# Reading a minibinder's interface with a helix-turn-helix protein

The target is a helix-turn-helix protein from Alphaproteobacteria, or possibly one domain of it: MNPGQPENPPLLTVEQIRMAKAALGWSNPTLAEKTGLHRNTLNRAENGEAKRSTLELLRRVFEEAGIEFIPENGGGAGIRFRNRADGTRDEH

The starting design is a minibinder of 86 residues: PPSGELKPVKLPEGFFSMEVQGNELTYRYRDIRGLEKASEKTLREVFDFVLDLFKKTSNSLIKIGARVVLEILDFYIAKAKARAAQ

Predicted complex (target, then binder):
Amino acid sequence: MNPGQPENPPLLTVEQIRMAKAALGWSNPTLAEKTGLHRNTLNRAENGEAKRSTLELLRRVFEEAGIEFIPENGGGAGIRFRNRADGTRDEH
Amino acid sequence: PPSGELKPVKLPEGFFSMEVQGNELTYRYRDIRGLEKASEKTLREVFDFVLDLFKKTSNSLIKIGARVVLEILDFYIAKAKARAAQ
């Protein structure tokens, strides 16, 4: 639903959600486990129909896993991440 | 010693950009409209390029970034095939 959106821009775009899942290697069942959300709620989020509270939770979970979200500001929406800093070593 | 020099990863067609700086990878859509309109042939050419990058790179961040691009391209290739079948 586009009309009546909050004054703030969307917390996450569908594209950012797709990028974050792929970067972490998380399946939909894994994302459900990490967020505590029902699969129907996740499906709606991936179709651009998420509630603000769902987007806030997704953002926090992804950020805790090491994803930084880059807003669209003329350069395109994106993500940033680093080698697994939290409890993981870069073995290269 | 500072190691923050930005190093772009060259990708064809300008749909995406990937840049490595230190131990961080930044990944952005650059042309979503072009990506949505691209032919299957163009998308597969980009896919093949990124797959080769994925296979050849020893950098774990670039390998993850390439995998992300490949998954996204699969989605758009499927959409391009559906358009061409109409």

The binder's strand 3 pairs with the target backbone at Ala77, Ile79 and Phe81, while its helix 3 lies against target Arg18, Met19, Ala22 and Ala23. Target Glu15, Arg80 and Arg82 bring further charges to the site.

All structures and binding outcomes here are computed predictions, and none comes from an experiment. Each design is compared with the reference, the best design so far. Residues belong to the binder unless marked as the target's.

## Strand 3 and the face of helix 3

What happens with L25I in strand 3 and S58Y in a loop? The pair is predicted to weaken binding. In the reference, Leu25 rests on target Phe81 and pairs with its backbone, while Ser58 has no lasting contact. The new design cannot be placed reliably on the target, so the cause stays open.

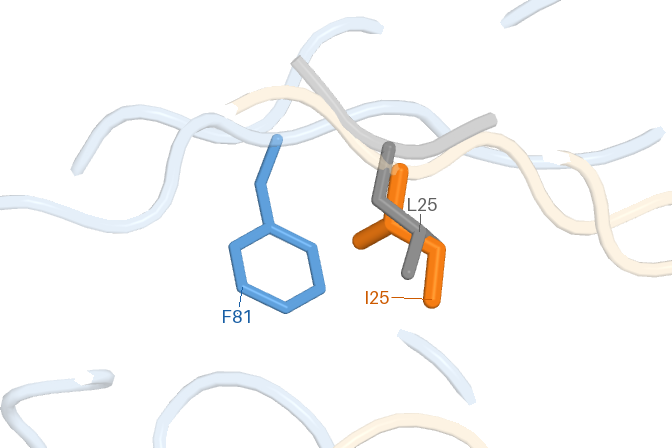
L25I is shown beside target Phe81, with the old side chain gray, the new one orange and the target blue. Each close-up shows one of several predicted models, with close polar atoms joined by dashes; a bond that most other predictions lack is treated as absent in the text.

How does T26D in strand 3 fare with V68Y and E71V in helix 3? This design is predicted to destabilize the complex greatly, and its placement is uncertain. Thr26 had hydrogen-bonded to target Arg80, Glu71 had touched target Ala22, and Val68 had nestled against target Met19, Ala22 and Ala23. Tyrosine may be too large for that patch, though any of the substitutions could contribute.

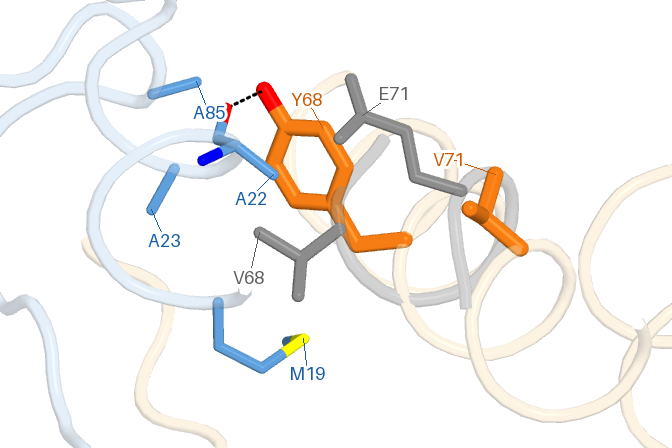
V68Y and E71V appear with target Met19, Ala22, Ala23 and Ala85.

What about E24L and L25P in strand 3, plus E71N in helix 3? Binding is predicted to weaken, and no dependable model of the complex emerges. Chemistry suggests reasons: leucine cannot keep Glu24's salt bridges to target Arg80 and Arg82, and proline lacks the amide hydrogen used in strand pairing.

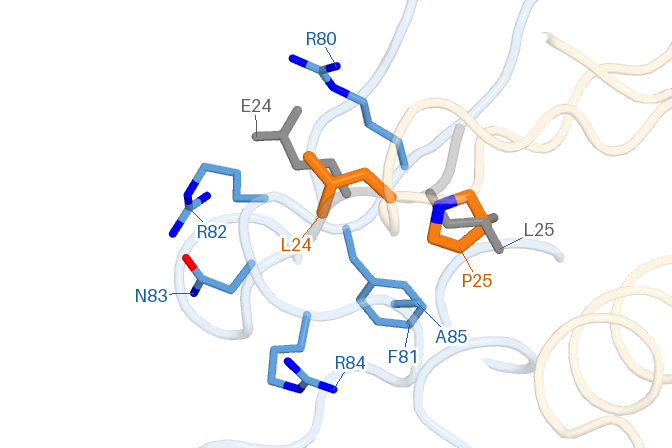
E24L and L25P are drawn with target Arg80 through Ala85.

Does Y29I, alone in strand 3, make a difference? It is predicted to strengthen binding, and this design becomes the reference. Like tyrosine, isoleucine lies against target Glu15 and Met19 and pairs with target Ala77. Elsewhere, Arg67 gains a hydrogen bond to the backbone of target Ala23, and Thr26 leaves target Ile70. With its own partners unchanged, isoleucine may help through its preference for strands.

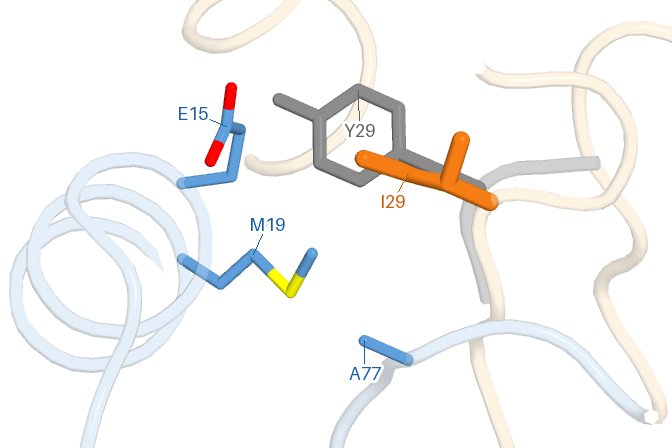
Y29I is shown with target Glu15, Met19 and Ala77.

## Around the target's glycine loop and Glu15

What follows from P2N near the N-terminus and R28I in strand 3? Together they are predicted to weaken binding sharply. Position 2 loses a faint contact with target Arg82. Ile28 still touches target Gly76 but lacks arginine's hydrogen bond to the backbone of target Gly75, and Arg30 and Ser60 lose hydrogen bonds too. A looser hold on the target's loops is plausible, but neither substitution is tested alone.

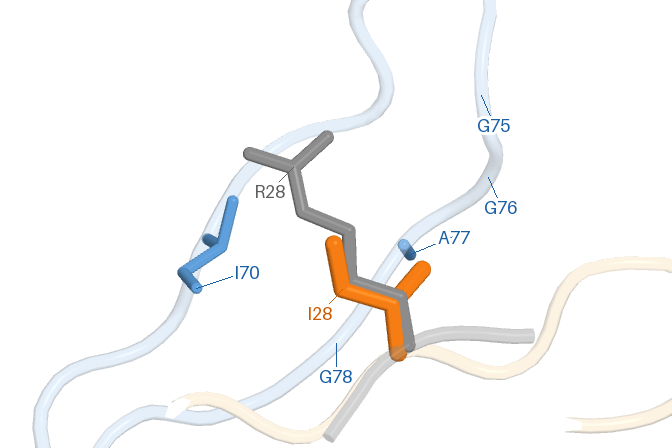
R28I appears with target Ile70 and Gly75 through Gly78.

And R30L, just past strand 3, with R67G in helix 3? These are predicted to destabilize the complex severely. Both arginines had donated hydrogen bonds to the target backbone, Arg30 at target Gly75 and Arg67 at target Ala22 and Ala23. Neither replacement keeps them, and glycine may also loosen the helix.

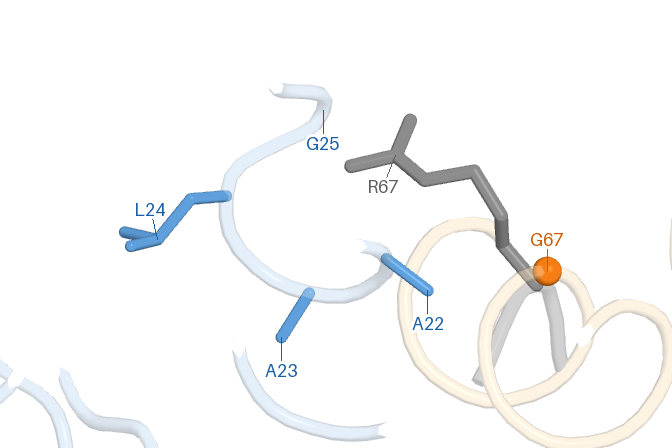
R67G is drawn beside target Ala22, Ala23, Leu24 and Gly25.

How do K7I in strand 1 and I32K in helix 1 compare? They are predicted to stabilize the complex, and both carry forward into the reference. Position 7 has no persistent target contact in either form. Ile32 only grazed target Glu15, whereas Lys32 forms a salt bridge with it, making this the likelier source of the gain.

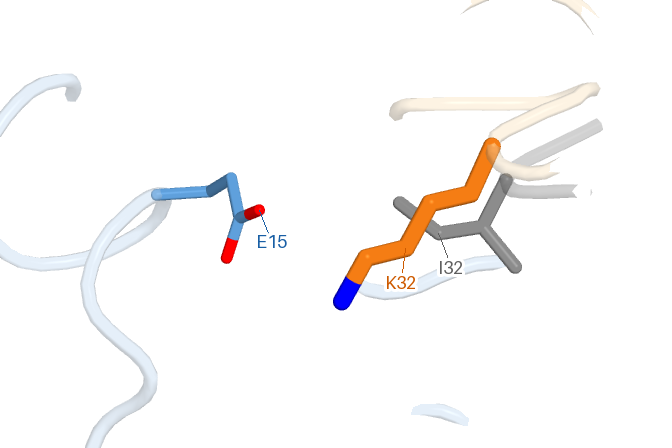
I32K is shown with target Glu15.

## The target's helix and the strand beside it

What comes of L25Y in strand 3 with I64T and Y76F in helix 3? The combination is predicted to weaken binding. Tyr25 adds packing against target Phe81, but Thr64 brings a polar group to target Ala23 and Phe81, and Phe76 lacks the hydroxyl that bonded to target Glu15. Arg30 and Arg67 also give up hydrogen bonds. These costs may outweigh the added packing.

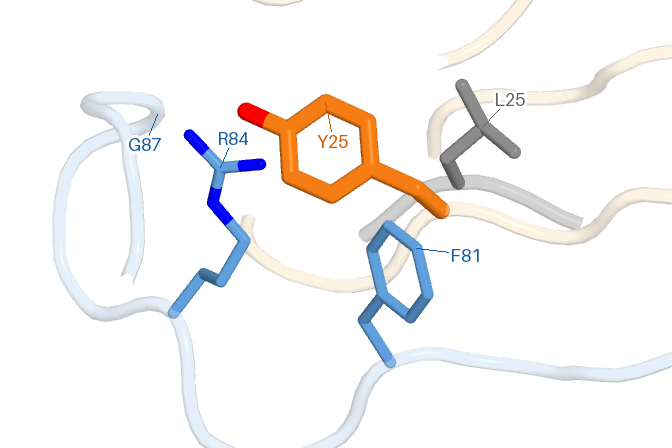
L25Y appears with target Phe81, Arg84 and Gly87.

What if strand 3 takes I29V and helix 3 takes F75I? The smaller side chains are predicted to destabilize the complex. Val29 keeps target Met19 but no longer reaches target Glu15, and Ile75 keeps target Arg18 but loses target Val14. Glu71's salt bridge to target Arg18 also goes. Thinner coverage of the target helix is a reasonable explanation.

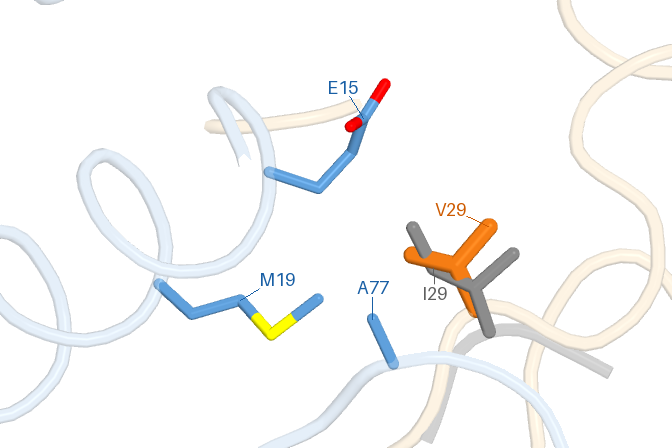
I29V is drawn with target Glu15, Met19 and Ala77.

How does the complex respond to I72W in helix 3? This substitution alone is predicted to weaken binding greatly. Ile72 fits against target Glu15 and Met19, while tryptophan lies on target Arg18 instead. Val68 also loses target Met19, and Glu71 its salt bridge. The large ring probably cannot fit where isoleucine does and disturbs its neighbors.

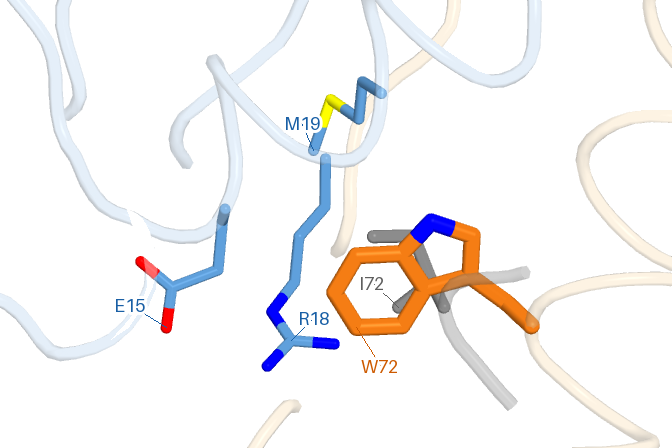
I72W is shown with target Glu15, Arg18 and Met19.

What does K32I, restoring the starting residue in helix 1, do? It is predicted to destabilize the complex. The salt bridge to target Glu15 gives way to simple packing. Because Ile7 stays, this design isolates position 32 and supports the value of a positive charge there.

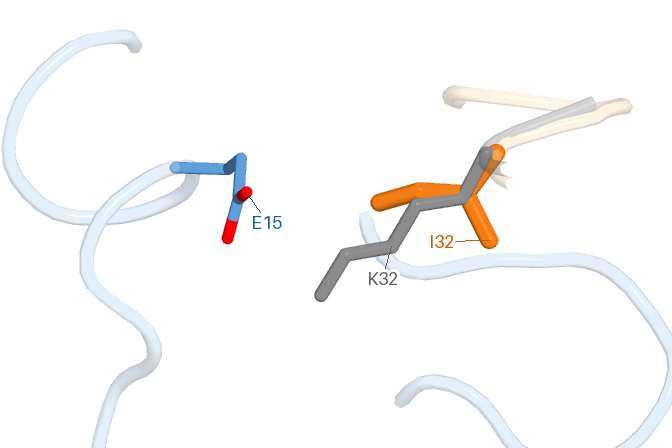
K32I appears beside target Glu15.

## Along strand 3, its loop and helix 3

Where does the loop substitution R30T leave the design? Predicted binding is about the same, and the reference stands. Threonine only brushes target Gly75, so arginine's hydrogen bond there seems dispensable. This points toward R67G in the earlier pair with R30L, although leucine and threonine need not behave alike.

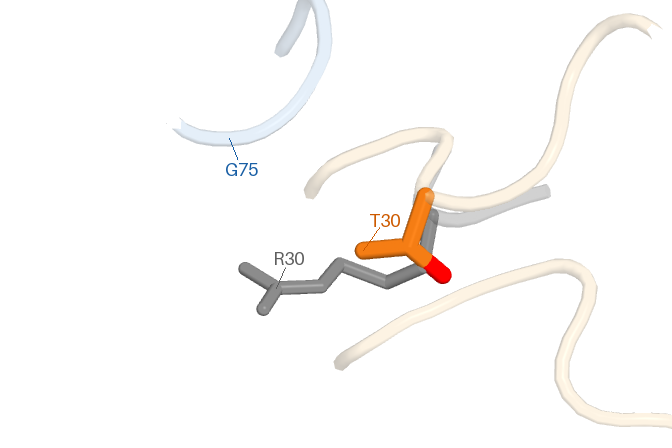
R30T is drawn with target Gly75.

What is the effect of T26R in strand 3 with I72Y in helix 3? The pair is predicted to destabilize the complex heavily, leaving no trustworthy structure to inspect. Arginine may repel target Arg80, Thr26's former partner, and tyrosine may crowd target Glu15 and Met19. The latter would fit the result for I72W.

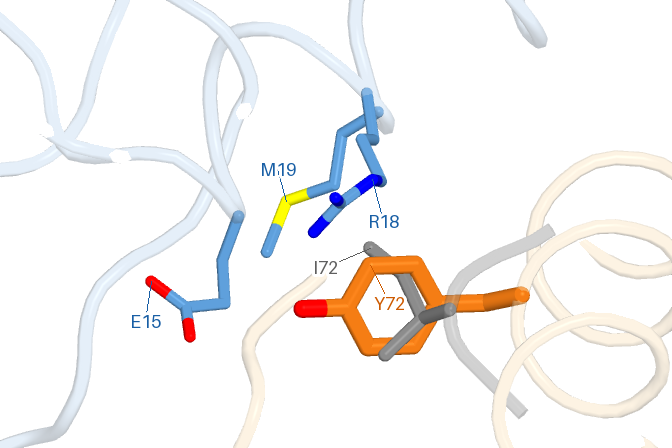
I72Y is shown with target Glu15, Arg18 and Met19.

How does R28I fare alongside F75W in helix 3? This design is predicted to weaken binding. Trp75 keeps phenylalanine's contacts with target Val14 and Arg18. Position 28 retains target Ile70 but loses target Gly76, which Ile29 picks up, and Arg30 loses its bond to target Gly75. Both designs containing R28I fall behind, which suggests, without proving, that arginine suits this position.

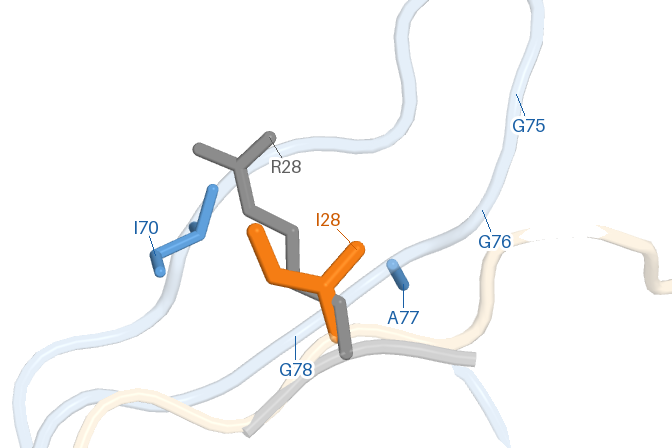
R28I is drawn beside target Ile70 and Gly75 through Gly78.

What happens when Y27V in strand 3 joins S60K and V68I in helix 3? The set is predicted to strengthen binding and becomes the reference. Val27 keeps the backbone pairing with target Ile79 but gives up tyrosine's packing against target Met19 and Ile79. Lys60 only skims target Asn83 and Glu91. Ile68 meets target Met19, Ala22 and Ala23 as valine did, perhaps filling the space better. The contacts do not settle which substitution helps.

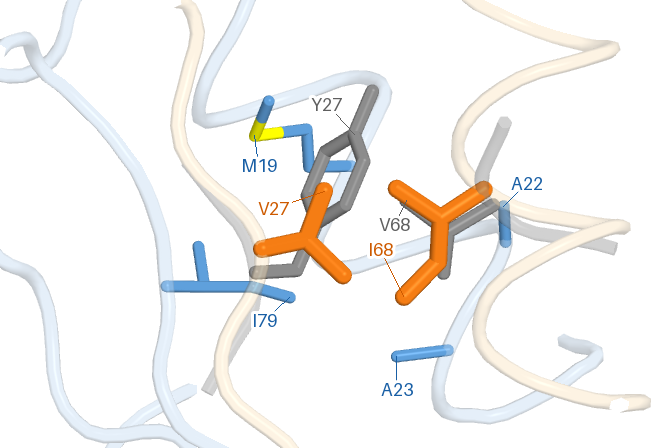
V68I and Y27V appear with target Met19, Ala22, Ala23 and Ile79.

Does E71Q in helix 3 shift the balance? It is predicted to leave binding essentially unchanged, so Glu71 stays. Glutamine still touches target Ala22 but loses the packing and salt bridge with target Arg18. Losing that bridge therefore seems unlikely to explain the results for I72W or for I29V with F75I.

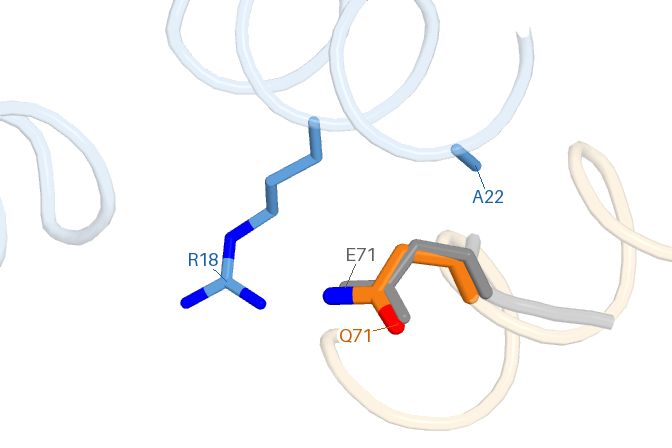
E71Q is shown with target Arg18 and Ala22.

## The whole interface

The best design carries K7I, Y27V, Y29I, I32K, S60K and V68I. Its interface is modelled with confidence, and it is predicted to bind far more strongly than the start: PPSGELIPVKLPEGFFSMEVQGNELTVRIRDKRGLEKASEKTLREVFDFVLDLFKKTSNKLIKIGARIVLEILDFYIAKAKARAAQ

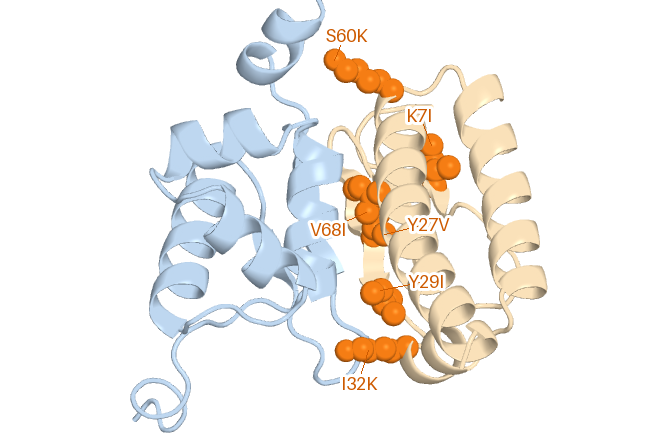
The final complex shows the target in pale blue and the binder in pale orange, with side chains that differ from the start as orange spheres.

What does this target want from a binder? The predictions favor a strand whose positions 25, 27 and 29 pair with target Phe81, Ile79 and Ala77, with isoleucine preferred to tyrosine at 29. Around target Met19 they favor medium-sized aliphatic side chains, as in Ile29, Ile68 and Ile72. Leu61 and Ile64 cover target Phe81, and Phe75 covers target Val14 and Arg18.

Among polar contacts, Lys32 opposite target Glu15 has the clearest support. Glu24 and Thr26 by target Arg80, Arg28 by the glycine loop, and Arg67 and Tyr76 on the target helix seem worth keeping, though they change only in combinations. Positions 30 and 71 tolerate threonine and glutamine respectively. The predictions argue against a large aromatic at 72 and, less certainly, against tyrosine at 68, proline in the pairing strand, a charge at 26 or glycine at 67.